# Editing a minibinder against an Amycolatopsis anti-sigma factor

The target is an anti-sigma factor from Amycolatopsis, or possibly one domain of it.

Target sequence: MHAGDQRLHRLVTARSRNATTLRHVLTQWANAVELPDATTDAMALAAYEAMINVVTHAYPARADGPLELSAELRGNAVDVTVSDQGRWQPPAADPGPLHGRGLPLIHALSDRAEIAPGPEGTTVRMRWPVPPTPVRLRRETAQAR

Starting binder: SRLEEIEREVKRIVAEEFERILPGSHPTDEVLERVAEFIRRQVVRHFRHHGYSEDDLRDAERMARRFTDEVVRRLREAARQ

Folding the sequences together gives this model.
Amino acid sequence: MHAGDQRLHRLVTARSRNATTLRHVLTQWANAVELPDATTDAMALAAYEAMINVVTHAYPARADGPLELSAELRGNAVDVTVSDQGRWQPPAADPGPLHGRGLPLIHALSDRAEIAPGPEGTTVRMRWPVPPTPVRLRRETAQAR
Amino acid sequence: SRLEEIEREVKRIVAEEFERILPGSHPTDEVLERVAEFIRRQVVRHFRHHGYSEDDLRDAERMARRFTDEVVRRLREAARQ
């Protein structure tokens, strides 16, 4: 299986409804490329939190800007990227109660997460390992024995 | 009492966070436990932010573990039906 053949890319307006739709699309993609259930769950939740951060924080006064979702299965890992073209504000040094929960949740659900603000917007990169699919092979081997 | 107030607030936060993060979802046990651990940390952060004493923080943390364990148990049971 090669990374170039296993990609998802979507560009939508940064609205809550679209983030919910893309969470579903990402889950369907993950199932289609046969990611493990735990990886699919963690990925969908982390990506959703990242997309909601864009909806809530990237475009304050106008609210309407692009939200980009990319996913790629590369051999032994799946990468998910959520990007905007706005100005993403980091939490205050002493954020209010329950404030900033999306960023810690993204880190809690992914194997690696990186948040890269820049002049063209903010990119959240998330990664999960994808082990080989030994379960089906093990069952066939056990039955043959 | 103050202990009863802390308990009520912890229960409210735990319920609200599970609903926000996992609305109608039936995640794997691994992800469910990761979410529960995250929620427990957010409870302690909430009480610290509001200036509760260290004794209150310990009580809140203990209650958060109890409540999140109960929610995890119920969600795992529901997923098997």

Every structure and outcome here is a prediction, with no binding measurements behind it.

## I21M/T28K/Q42W/H49V

Q: Binder I21 rests on the target's L105, T28 meets its D37, A38 and D41, Q42 grazes its L98, and H49 touches its D94 and P97. What happens when all four change?

A: Predicted affinity decreases sharply. The model cannot place this variant reliably, so no single change can be blamed. The starting binder remains the running best.

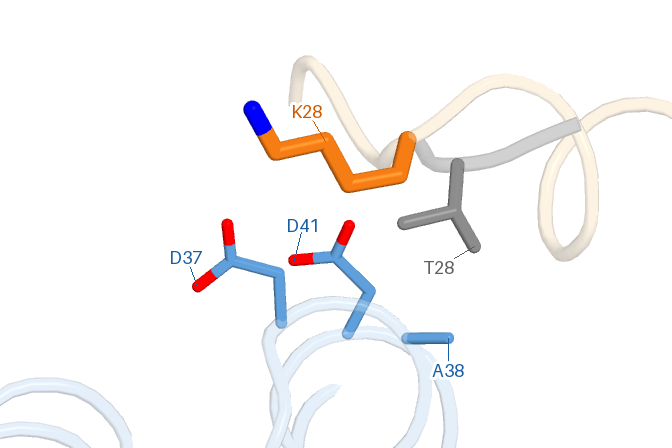
T28K beside target D37, A38 and D41, with the old side chain gray, the new one orange and target residues blue. In every panel, a dashed line is a polar contact in that particular model; the discussion ignores those that don't recur across predictions.

## L22P/R34Q/F38L/R45K

Q: On the target, L22 contacts L45, R34 holds L109, F38 covers P104 and L105, and R45 brushes P95 and P104. How do these replacements fare?

A: They are expected to hurt badly, and the binding mode becomes uncertain. Proline may disturb the end of the binder's first helix.

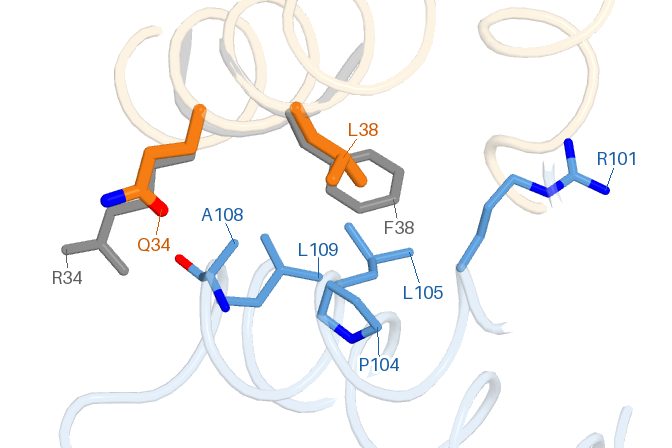
F38L and R34Q, laid onto the earlier pose, near target P104, L105 and L109.

## I21N/L22W

Q: I21 and L22 lie against target L105 and L45. What do a polar amide and a bulky ring do there?

A: The variant is far less likely to bind, by the model, which finds no dependable placement. Asparagine may be too polar for this greasy patch, or tryptophan too large.

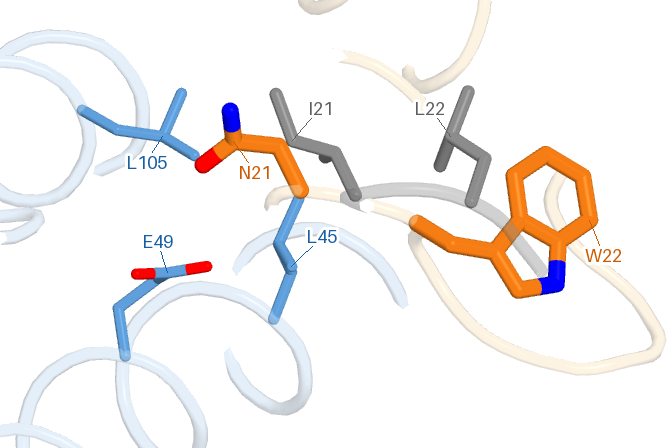
I21N and L22W near target L45, E49 and L105.

## I21F/T28I

Q: I21 touches target L105, while T28 sits by target D37, A38 and D41. How does a pair of hydrophobic replacements do?

A: It is predicted to destabilize the complex greatly, leaving no trustworthy structure. Phenylalanine could crowd the target's L105, and isoleucine offers the aspartates no polar side chain.

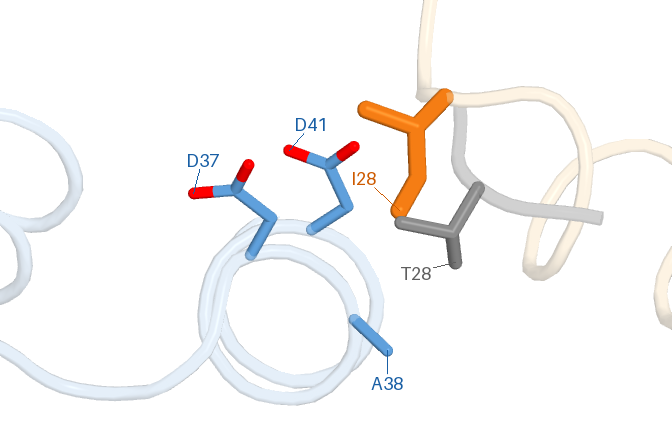
T28I beside target D37, A38 and D41.

## V31L/Q42R

Q: V31 nestles against target A38, D41 and A42, and Q42 skims target L98. What follows from enlarging both?

A: A large drop in affinity is expected, and the docking is unresolved. The alanine-lined spot may lack room for leucine, though Q42R could also be responsible.

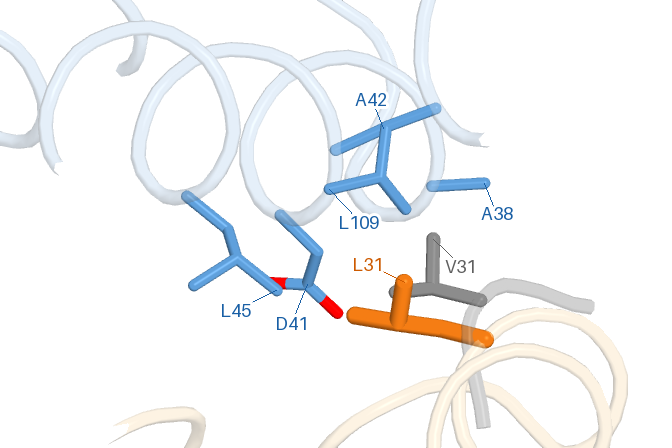
V31L near target A38, D41 and A42.

## E17D/R20K/F38Y/Q42S

Q: E17 has no regular partner. On the target, R20 pairs with E49, F38 covers P104 and L105, and Q42 grazes L98. What comes of these fairly conservative swaps?

A: They are expected to reduce affinity severely. With no reliable complex to inspect, the cause stays open.

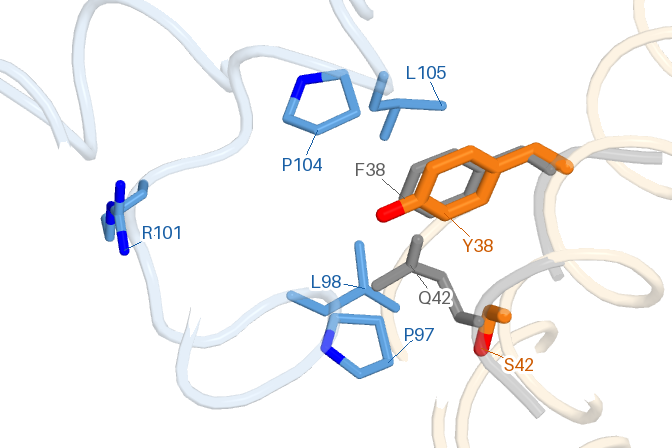
F38Y and Q42S near target P97, L98, P104 and L105.

## E17K/R20L/Q42F/H49Y

Q: R20 forms a salt bridge with target E49, H49 hydrogen-bonds to target D94, and E17 and Q42 touch little. How does this set compare?

A: Predicted affinity decreases steeply, and the model settles on no convincing arrangement. Leucine cannot form the salt bridge, which may contribute.

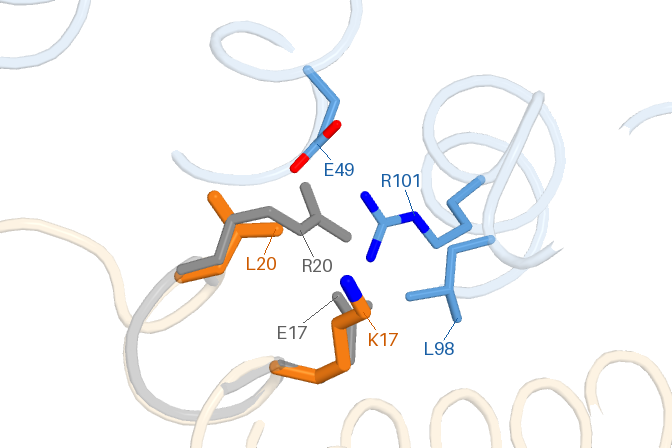
R20L and E17K, laid onto the earlier pose, near target E49, L98 and R101.

## F38S/H49A

Q: F38 lies over target P104 and L105, and H49 meets target D94 and P97. What if both rings give way to small side chains?

A: This is expected to hurt. S38 only skims target P104, L105 and A108, and A49 has no lasting contact, so lost surface coverage is the likely cost.

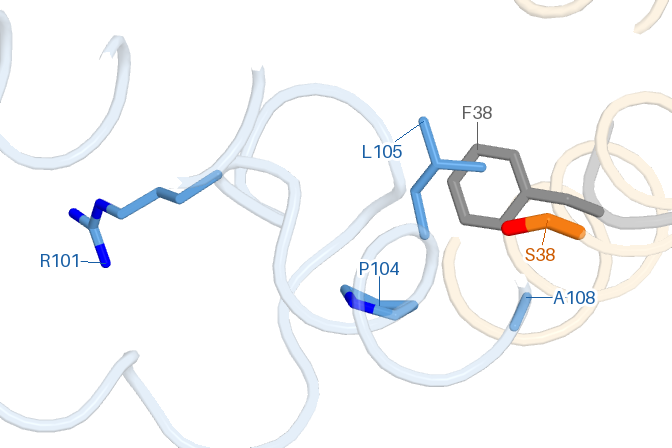
F38S near target P104, L105 and A108.

## S25M/T28R/R34K/R45A

Q: On the target, S25 grazes R23, T28 meets D37, A38 and D41, R34 holds L109, and R45 brushes P95 and P104. What do these changes bring?

A: Predicted affinity increases, and this variant becomes the running best. R28 forms salt bridges with target D37 and D41 while keeping the backbone hydrogen bond to D41. M25 settles against target R23 and L45, and A45 against target P97, although K34 lets go of target L109. Elsewhere, binder E17 and H46 reach target L98, and P27 reaches target L45. Charge pairing and extra packing probably help, but their shares cannot be separated.

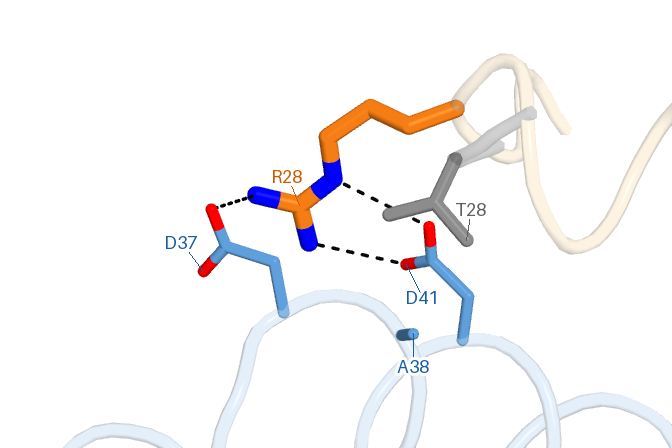
T28R beside target D37, A38 and D41.

## R20Q/I21V/L22Y/Q42E

Q: In the running best, R20, I21 and L22 meet target E49, L105 and L45, and Q42 hydrogen-bonds to the backbone of target P97. What does replacing them do?

A: Binding becomes much less likely, by the model, and the binder's position is unclear. Glutamine forfeits the salt bridge, and glutamate cannot donate a hydrogen bond as Q42 presumably does. Either could matter.

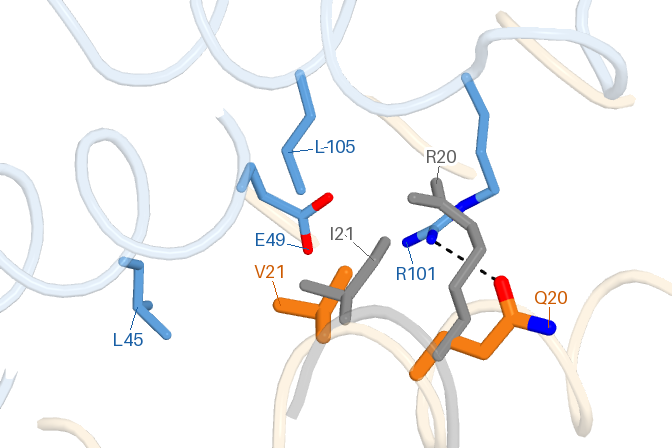
I21V and R20Q near target L45, E49 and L105.

## H46I/H49T

Q: H46 touches target L98, and H49 rests on target G96 and P97. How do two branched side chains compare?

A: They are predicted to destabilize the complex. I46 moves to target P97, while T49 finds no regular partner. Binder I13 and E17 lose target L98, and R28 loses its salt bridge to target D41, suggesting that the whole binder shifts.

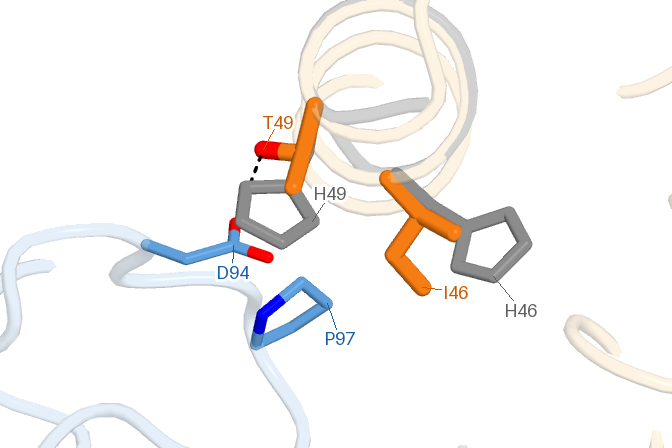
H49T and H46I near target D94 and P97, with the old binder laid onto the new pose.

## H26L/R28P

Q: H26 makes no consistent contact, while R28 engages target D37 and D41. What is the effect of these loop changes?

A: They are expected to reduce affinity greatly. L26 stays idle, and P28 touches target D37, A38 and D41 without salt bridges or the backbone hydrogen bond. Proline has neither a charge nor a backbone NH, which likely explains this. Binder P23, P27 and V31 also lose contacts.

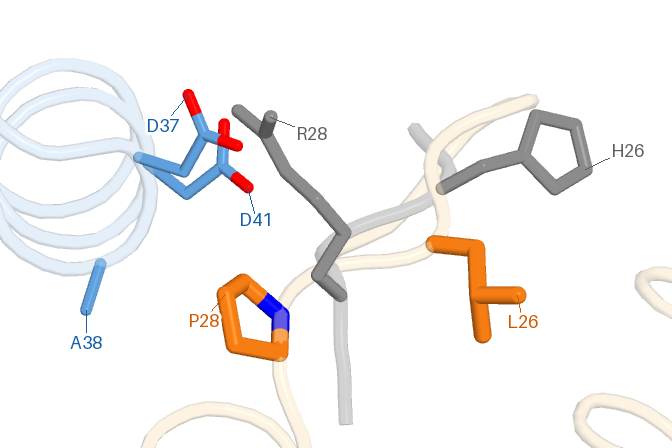
R28P and H26L near target D37, A38 and D41.

## R28L/R41Y

Q: R28 pairs with target D37 and D41, and R41 just reaches target A108. What happens without these arginines?

A: Predicted affinity decreases. L28 contacts target D37 and A38 and keeps the backbone hydrogen bond, but the salt bridges vanish, and Y41 holds nothing. The surviving bond may be why this costs less than the proline variant.

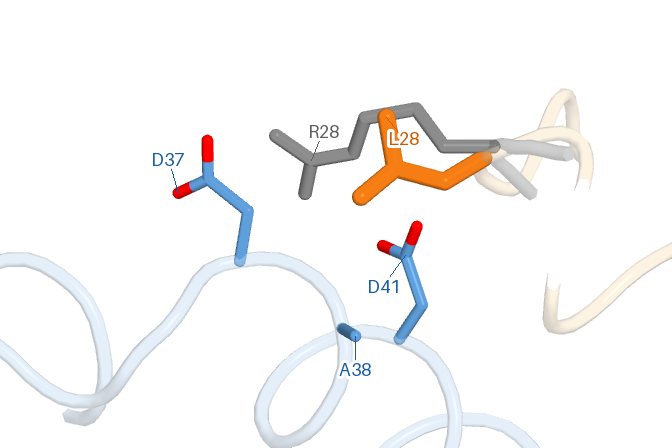
R28L beside target D37, A38 and D41.

## M25F/R28M/F38R/H49M

Q: On the target, M25 contacts R23 and L45, R28 grips D37 and D41, F38 covers P104 and L105, and H49 meets G96 and P97. How does this combination fare?

A: It is expected to hurt greatly, and no credible complex emerges. Removing charge from an acidic patch and adding it to a hydrophobic one are both plausible causes.

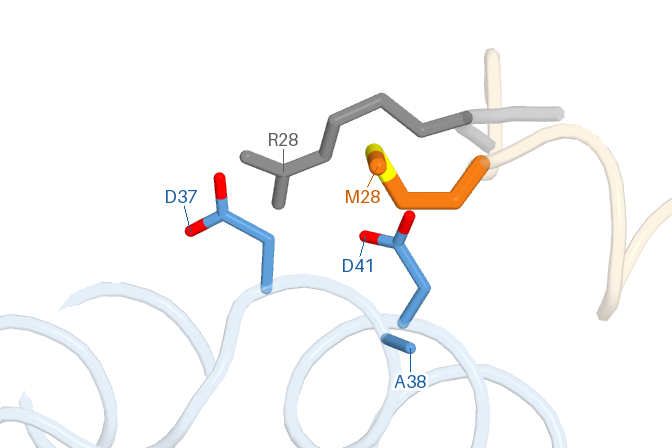
R28M beside target D37, A38 and D41.

## P23N/H46E

Q: P23 leans on target Y48, and H46 on target L98. What do asparagine and glutamate do here?

A: They are expected to enhance affinity substantially, giving a new running best. N23 still lies against target Y48, now hydrogen-bonds to it, and adds a backbone hydrogen bond with target R23. Binder L22 also bonds to that arginine through the backbone, M25 gains target D41, and E46 spans target P97 and L98. Removing proline may let the loop adjust, though neither change is tested alone.

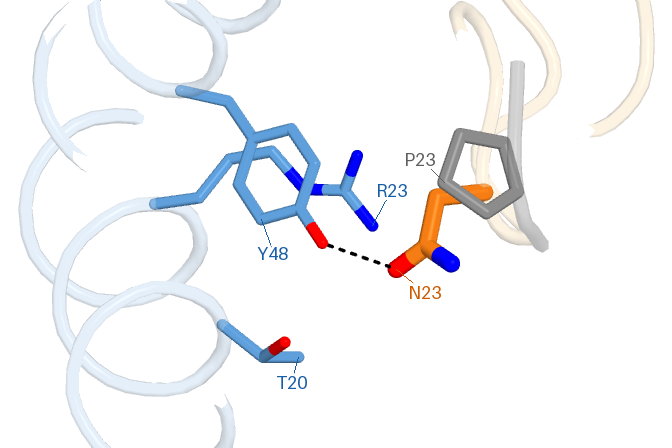
P23N near target T20, R23 and Y48.

## I21V/N23T/G24P/E46D

Q: On the target, I21 touches L105, N23 bonds to R23 and Y48, G24 grazes R23, and E46 spans P97 and L98. What results from changing these?

A: The variant is less likely to bind, by the model. V21 keeps target L105, and P24 picks up target R23 and Y48. However, T23 disengages, L22 loses target R23 and L45, and the shorter D46 retains only target L98. The reshaped loop probably gives up more than it gains.

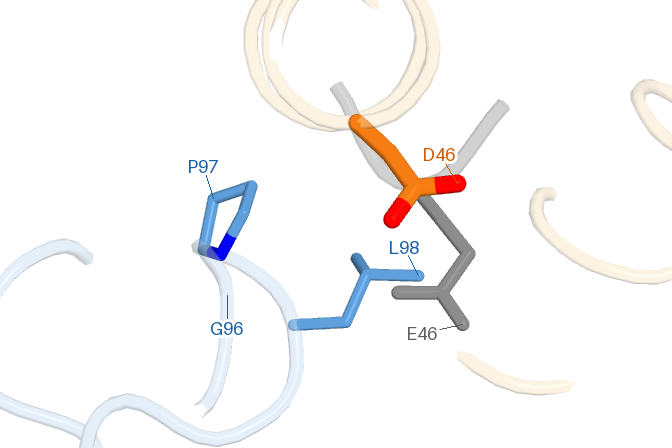
E46D near target G96, P97 and L98.

## What this target wants

The best design carries P23N/S25M/T28R/R34K/R45A/H46E. Its interface is modelled confidently, and its predicted affinity is far above the starting binder's.

Final binder: SRLEEIEREVKRIVAEEFERILNGMHPRDEVLEKVAEFIRRQVVAEFRHHGYSEDDLRDAERMARRFTDEVVRRLREAARQ

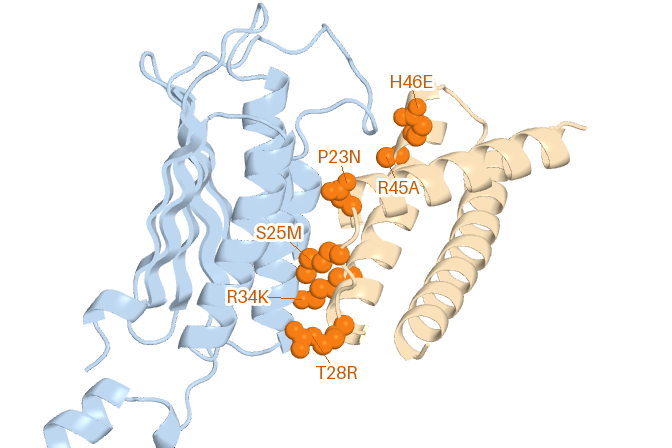
The final complex, with the target pale blue, the binder pale orange and the changed side chains as orange spheres.

In the binder's loop, the predictions favor asparagine at 23 for hydrogen bonds with target R23 and Y48, methionine at 25 against target L45, and arginine at 28 facing target D37 and D41.

Along the helices, they favor R20 opposite target E49 and hydrophobic I21, L22 and F38 over target L45, P104 and L105, with compact V31 against the target's alanines. Binder I13, E17, Q42, A45, E46 and H49 surround the target loop running from D94 to L98.

The predictions argue against proline or hydrophobic residues at binder position 28, and every variant replacing R20, I21, L22, F38, Q42 or H49 scores below its parent. Since changes always come in groups, these preferences are inferences rather than isolated effects.